# Designing a nanobody against a carboxymuconolactone decarboxylase-like protein

The target is a carboxymuconolactone decarboxylase-like domain-containing protein.

Target sequence: MSDIVKEFNDYRAKMNDKILADNNKIVKRIFNLDTNAFQAGALDKKTKELLGLVASTVLRCDDCVKYHLEASYNEGITKEEISEALGIATLVGGTIVIPHLRRAHEYWDAIEHHNSQG

Starting nanobody: QVKLEESGGGSVQAGGSLRLSCAASGHIDSSYAMGWFRQVPGKEREGVARIASSTGATWYADSVRDRFTISQDNAKNTVYLQMNSLKLEDTAIYYCTLTGRISGPYGVFRRVWGQGTQVTVSS

Co-folded model of the target and the binder:
């Protein structure tokens, strides 16, 4: 199995550098707001990452889903917990979410492989 | 820059025990996982054990389950691997790892590797 987790993170790093080098103030401020929004507060980081996962899935943003899946994995969130969260997103978004649900499960399997095989 | 300082390791007879330590320093997001991979020459690295910093959730490879225990001291950003009932096949270079969002403009998940420490189990 190729390391699609490494490939995705390398792509994000390269393209984030390019986007930020443009010095667009709105883009820079959005990145800062994103960072601040996902810090622990009244809700812990685990809960915020699951909220991000569900919202991203309803919006059908595959790259956002991949990011929140890995963030959730690093928080120690289990496959059972991920499946329940994705179920809620699928109910809310309807059948149009199903192609994105398939890709989410594929990426979760890749994250598990990435973290067990190096 | 995140740096990992490894200690422990060495040679023991089969059935013996060793304790590895790994301390992380630098700009670390408060949400990360630490653990160990190991590599036998000629084989791919394999994951050994992992612990999530915020929840304390652990994972173990089947080959080490019930023999190895990972734990953490969050105040020191340090993890420990207690390796008991060591077998010949546990001989490998053990690499401490940290995975998380590394500080800086990138905001991406990276795995940081320690330099590795040799563990040798003899009969």
């Amino acid at each position: 199995m190729s390391d699609i987790v490494k490939e995705f993170n390398d792509y994000r790093a390269k393209m984030n550098d390019k986007i930020l080098a443009d010095n667009n103030k709105i883009v820079k401020r959005i990145f800062n707001l994103d960072t601040n929004a996902f810090q622990a507060g009244a809700l812990d980081k685990k809960t915020k990452e699951l909220l991000g996962l569900v919202a991203s899935t309803v919006l059908r943003c595959d790259d956002c889903v991949k990011y929140h899946l890995e963030a959730s994995y690093n928080e120690g969130i289990t496959k059972e917990e991920i499946s329940e969260a994705l179920g809620i997103a699928t109910l809310v978004g309807g059948t149009i979410v199903i192609p994105h649900l398939r890709r989410a499960h594929e990426y979760w399997d890749a994250i598990e492989h990435h973290n067990s095989q190096g | 820059q995140v740096k990992l300082e490894e200690s422990g390791g060495g040679s023991v007879q089969a059935g013996g025990s060793l304790r590895l330590s790994c301390a992380a320093s630098g700009h670390i997001d408060s949400s990360y996982a630490m653990g160990w991979f190991r590599q036998v020459p000629g084989k791919e690295r394999e994951g050994v054990a992992r612990i999530a910093s915020s929840t304390g959730a652990t994972w173990y490879a089947d080959s080490v389950r019930d023999r190895f225990t990972i734990s953490q001291d969050n105040a020191k950003n340090t993890v420990y691997l207690q390796m008991n009932s060591l077998k010949l096949e546990d001989t490998a270079i053990y690499y401490c790892t940290l995975t998380g969002r590394i500080s800086g403009p990138y905001g991406v998940f990276r795995r940081v590797w320690g330099q590795g420490t040799q563990v040798t189990v003899s009969s």

All structures and outcomes here are computed predictions, plausible but untested by experiment.

## 1. F109->K

What happens when lysine replaces the binder's F109, in CDR3?

The variant is predicted to bind far worse than the starting design. F109 rests against target Y67, E70, A71 and N74, and its backbone hydrogen-bonds to target N9. With lysine, no reliable pose emerges, suggesting that a flexible, charged chain cannot stand in for the ring.

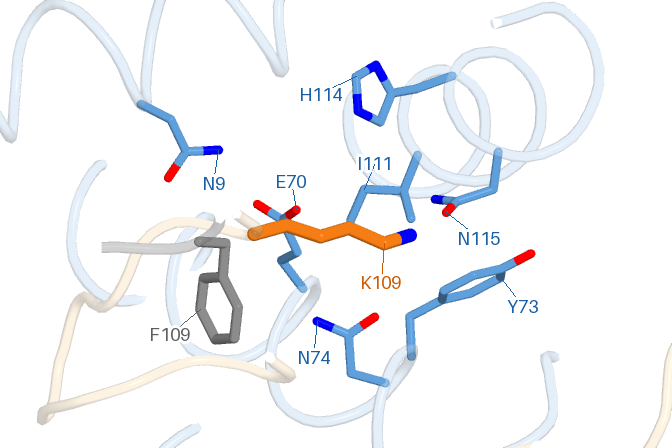
F109->K, overlaid on the earlier pose, with the old side chain gray, the new one orange and target residues, including E70 and N74, blue. Each close-up shows one of several predicted models, with close polar atoms joined by dashes; the text goes by what most predictions agree on, which may be fewer bonds.

## 2. F109->D

How does a negative charge fare at the same position?

It too is expected to hurt greatly, and the binder's placement becomes uncertain. Aspartate is short and could repel target E70, but since both charges do badly, losing the nonpolar ring is the likelier common cause.

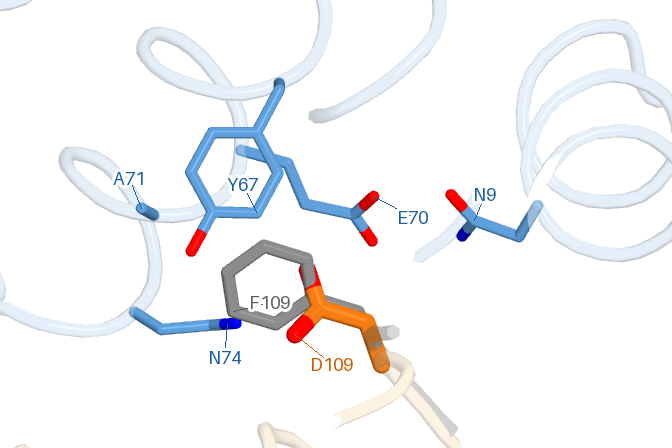
F109->D beside target N9, Y67, E70, A71 and N74.

## 3. S30->R, R50->Y, R111->N

What follows from one replacement in each CDR?

The predicted effect is strongly negative. Originally, binder S30 hydrogen-bonds to target K45, R50 to target Y73, and R111 to target H114 and N115. The variant has no dependable pose, and no single replacement can be blamed.

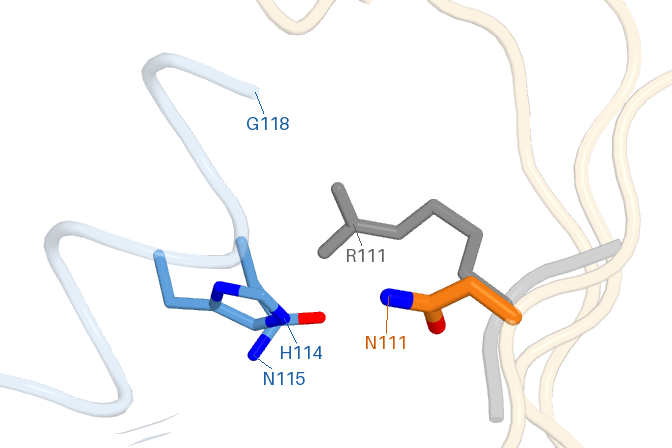
R111->N, overlaid on the earlier pose, near target H114, N115 and G118.

## 4. I28->T, T55->S, G107->R

What if CDR1 and CDR2 each take a smaller side chain while CDR3 gains an arginine?

This variant is predicted to bind better and becomes the current lead. Binder position 28 makes no lasting contact either way, and S55 keeps the threonine's hydrogen bond to the backbone of target E75. Where G107 only grazes target R12 and Y67, R107 forms a backbone hydrogen bond to R12. Binder A52 also settles against E75. Position 107 seems the likeliest contributor, though this variant does not isolate it.

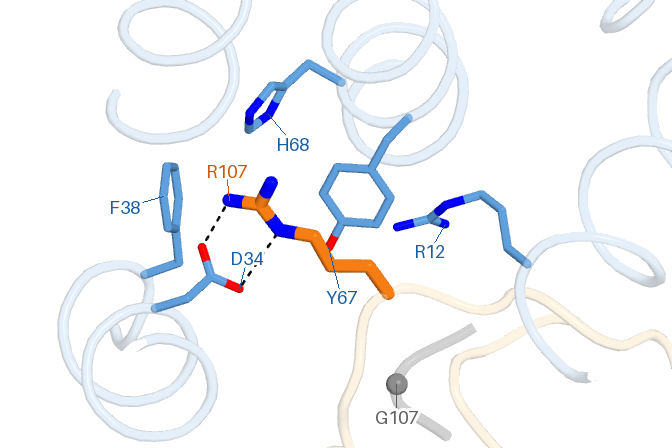
G107->R among target R12, D34, F38, Y67 and H68.

## 5. Y32->G, I102->L

Does it matter if CDR1 loses a ring and a CDR3 isoleucine becomes leucine?

The pair is expected to help, and both replacements are kept. Binder position 32 still only brushes target N74, and 102 still has no stable contact. Binder Y106 gains packing against target D34, while binder S31 and S54 lose hydrogen bonds to target E75. These contacts do not clearly explain the gain.

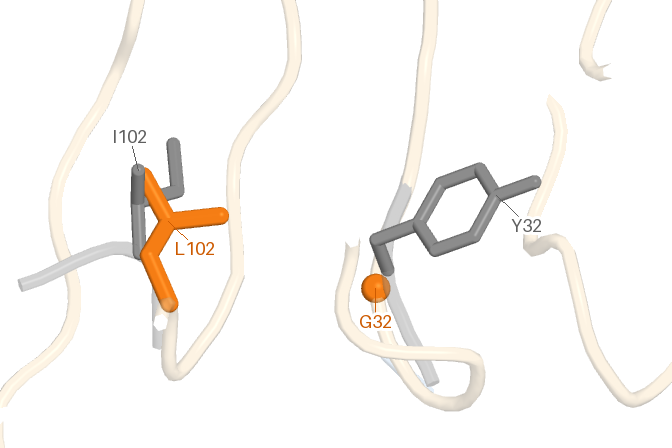
Y32->G and I102->L, with no target residue near enough to draw.

## 6. F109->Y

What does adding a hydroxyl to this CDR3 ring do?

It gives a poorer predicted binder than the current lead. Tyrosine preserves the packing against target Y67, E70, A71 and N74 but loses the backbone hydrogen bond to target N9. The ring probably limits the damage relative to lysine or aspartate, while the hydroxyl may displace the loop.

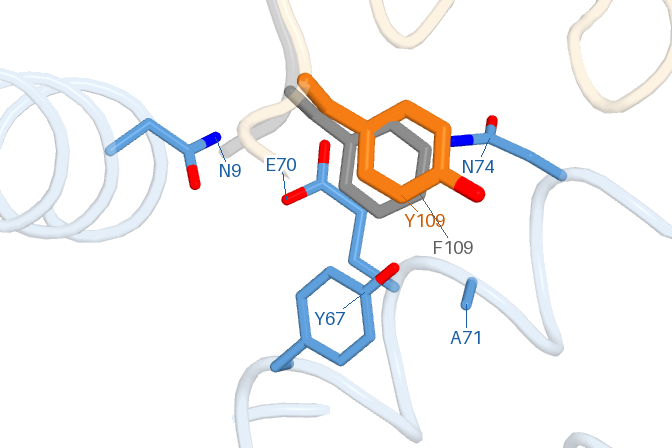
F109->Y with target N9, Y67, E70, A71 and N74.

## 7. R50->W, Y106->S, R110->W

How do tryptophans in CDR2 and CDR3 combine with serine at 106?

The combination is predicted to bind far worse. In the current lead, binder Y106 lies against target F31 and D34, R50 leans on target Y73, and R110 skims target A13. The variant cannot be placed with confidence. Either the missing ring or the added bulk could be responsible.

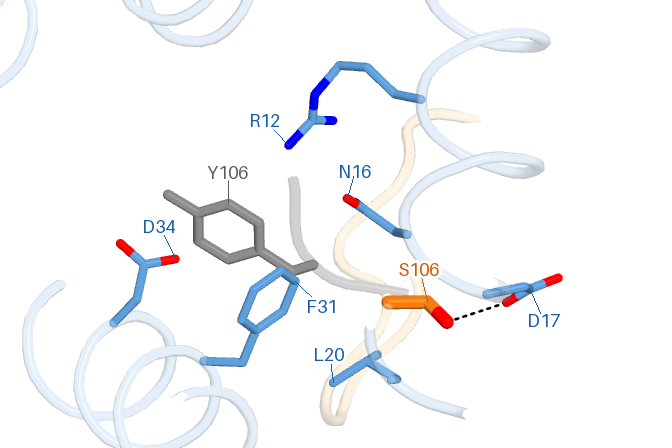
Y106->S near target N16, L20, F31 and D34.

## 8. R50->M, Y106->R, F109->S

What if two CDR3 rings give way to polar side chains, alongside methionine in CDR2?

This is expected to hurt badly, and no convincing pose remains. The variant gives up the rings that cover target F31 and D34 and the patch around target Y67. Given the earlier results at binder position 109, serine there may be damaging enough alone.

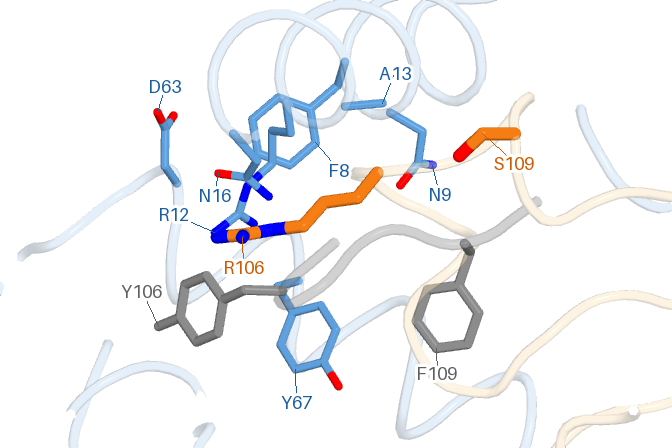
F109->S and Y106->R, overlaid on the earlier pose, near target N9, R12, N16 and Y67.

## 9. G32->A, S54->G

What comes of adding a methyl in CDR1 and removing a side chain in CDR2?

The predicted effect is negative. Binder positions 32 and 54 lose their faint contacts with target N74 and E75, respectively. CDR3 contacts also shift, with binder Y106 trading target D34 for L20. The cause is unclear and may involve loop shape.

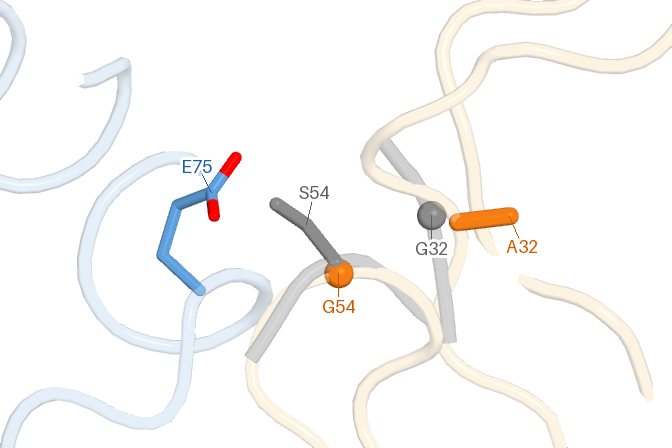
S54->G and G32->A, shown with target E75.

## 10. R50->L, R107->W

How does the binder respond when arginines in CDR2 and CDR3 become hydrophobic residues?

It is a much poorer predicted binder. Binder R107 forms a salt bridge with target D34 and lies along Y67, despite the nearby positive charge of target R12. Tryptophan instead hydrogen-bonds to target T35 and, through its backbone, R12. Binder position 50 shifts from target Y73 to N115. The lost salt bridge plausibly matters, although leucine may share the blame.

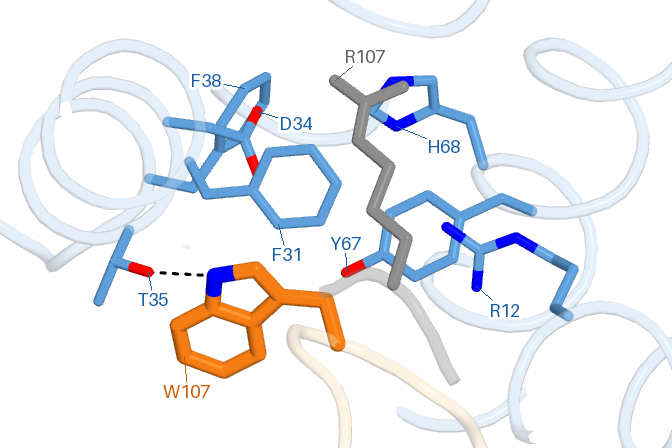
R107->W amid target R12, D34, T35 and Y67.

## 11. A33->I, R101->A

What if CDR1 gains bulk while a CDR3 arginine is trimmed?

The variant is predicted to bind worse. Binder I33 now reaches target Y73 and N74, but A101 loses the arginine's hydrogen bond and packing with target Y67. Binder F109 also loses its bond to target N9. The new packing apparently does not make up for these losses.

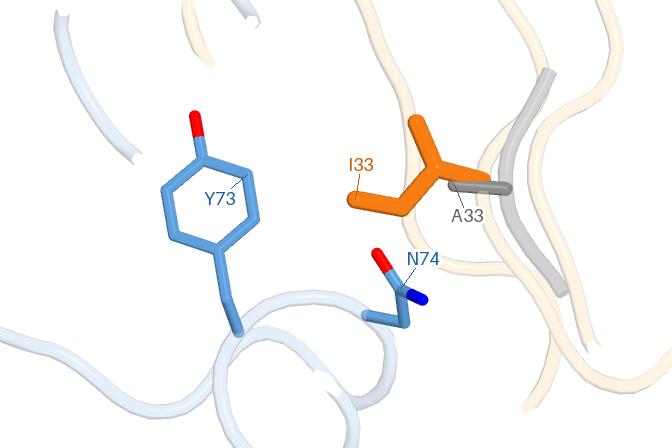
A33->I next to target Y73 and N74.

## 12. S31->Q, A52->Q, Y106->E

What do glutamines in CDR1 and CDR2 do together with glutamate in CDR3?

Their predicted effect is severely negative, with no trustworthy pose. The binder's small S31 and A52 fit against target K45 and E75, where glutamine might be crowded. Glutamate at 106 removes a ring and could repel target D34. These possibilities cannot be separated here.

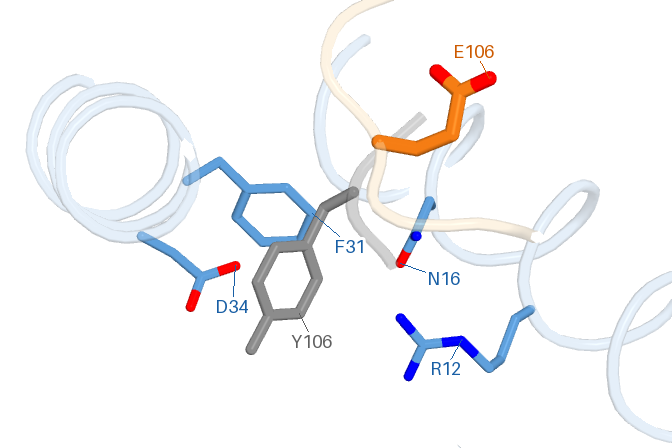
Y106->E with target R12, N16, F31 and D34.

## 13. R107->G

What happens if CDR3 position 107 alone returns to glycine?

The reversal is expected to hurt greatly. Glycine makes a backbone hydrogen bond to target R12 but cannot supply the salt bridge to target D34 or the packing against Y67. This isolates the arginine's value in the current lead, which probably comes from its charge and reach.

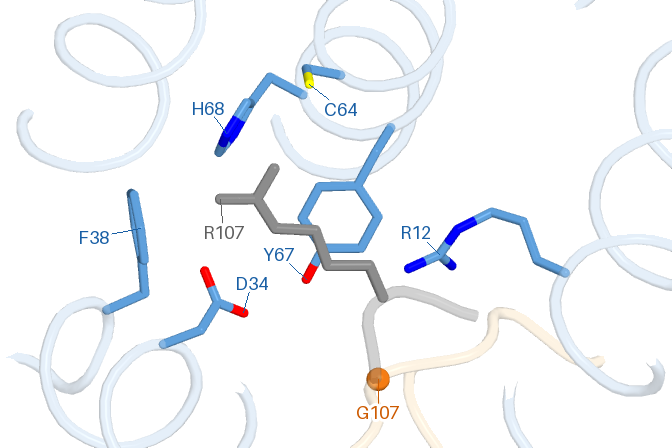
R107->G near target R12, D34, F38 and Y67.

## 14. P105->S

How does serine compare with proline in CDR3?

The variant is predicted to bind far better and becomes the current lead. Proline hardly meets target N16, whereas serine hydrogen-bonds to it. Elsewhere, binder R45 and R50 gain hydrogen bonds to the backbone of target G118 and N115, although F109 leaves target N74 and R111 loses its bond to N115. Serine's polarity and freer backbone may both improve the fit.

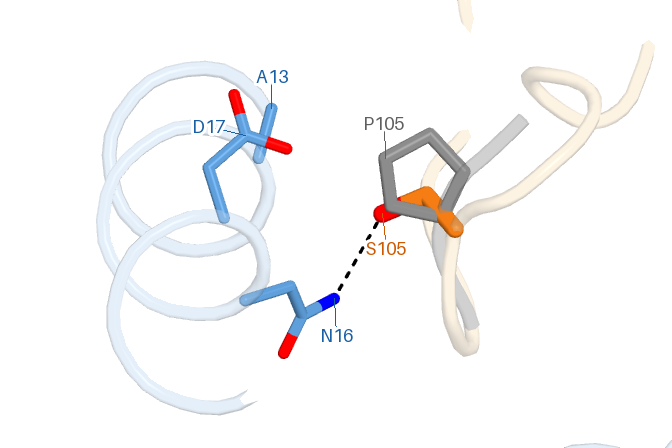
P105->S beside target A13, N16 and D17.

## 15. R110->G

What is the effect of removing this CDR3 side chain?

The result is a far poorer predicted binder. In the current lead, R110 forms a salt bridge with target D10, while glycine has no persistent contact. The bridge from binder R101 to target E49 also disappears, so the disturbance may spread along the loop.

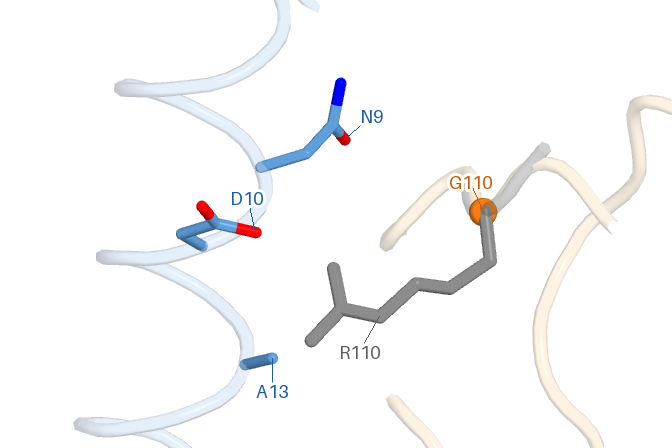
R110->G with target N9, D10 and A13.

## 16. A52->Y, R107->Y

What if CDR2 and CDR3 each receive a tyrosine?

Together they are predicted to bind much worse. Binder Y52 extends its packing from target E75 to N74 and G76. Binder Y107 lies against target F31, D34 and Y67, but exchanges the D34 salt bridge for a hydrogen bond. Binder S55 and S105 lose their bonds to target E75 and N16. Broader packing seems a poor trade for these polar contacts.

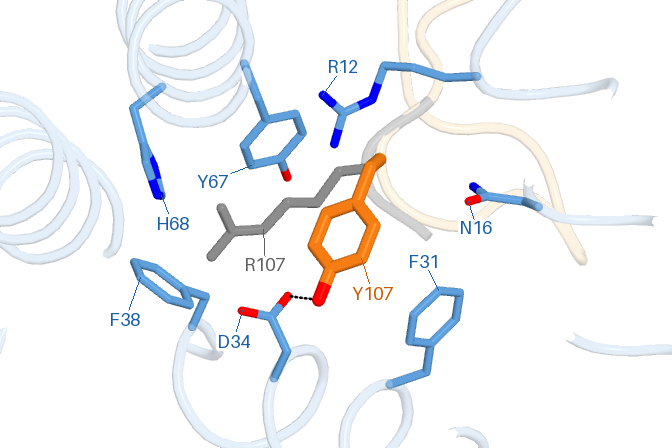
R107->Y among target R12, F31, D34 and Y67.

## 17. R110->H

How does histidine fare at CDR3 position 110?

It is expected to hurt, so arginine stays. Shorter and mostly neutral, histidine loses the salt bridge to target D10 and merely grazes target A13. Binder R101 and S105 also lose their bonds to target E49 and N16. As with glycine, the result suggests a preference for a long, positive side chain.

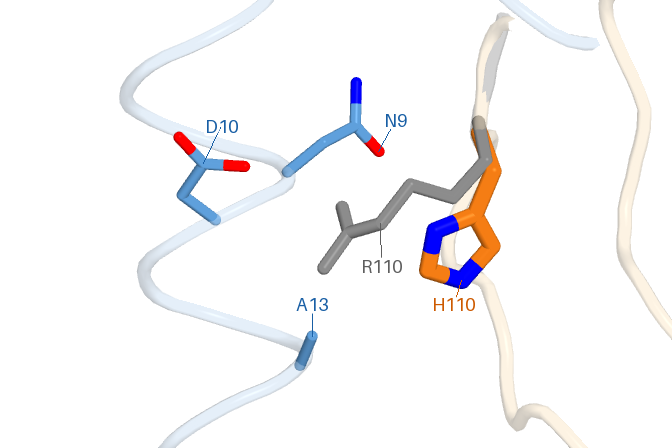
R110->H near target N9, D10 and A13.

## What the predictions favor

The best design is variant 14, which carries I28->T, Y32->G, T55->S, I102->L, P105->S and G107->R. It is predicted to bind far better than the start, with a confidently modelled interface.

Final sequence: QVKLEESGGGSVQAGGSLRLSCAASGHTDSSGAMGWFRQVPGKEREGVARIASSSGATWYADSVRDRFTISQDNAKNTVYLQMNSLKLEDTAIYYCTLTGRLSGSYRVFRRVWGQGTQVTVSS

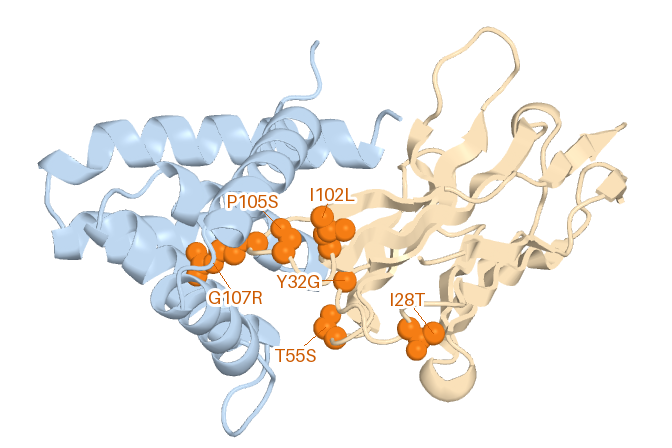
The final complex, with the target pale blue, the binder pale orange and side chains that differ from the start as orange spheres.

The predictions favor an interface carried by CDR3. Single replacements support phenylalanine at binder position 109 against target Y67, E70 and A71, arginines at 107 and 110 paired with target D34 and D10, and serine at 105 bonded to target N16.

Combined replacements suggest, less firmly, keeping the binder's Y106 ring against target F31 and D34, a small residue at 52 beside target E75, and arginines at 50, 101 and 111 facing target Y73, Y67 and H114, respectively. Binder framework residues F37, R45 and G47 hold the target's C-terminal end, though none is varied here.

The predictions disfavor charge or an added hydroxyl at binder position 109, and exchanging the salt-bridging arginines for small or aromatic residues, even when a ring adds packing.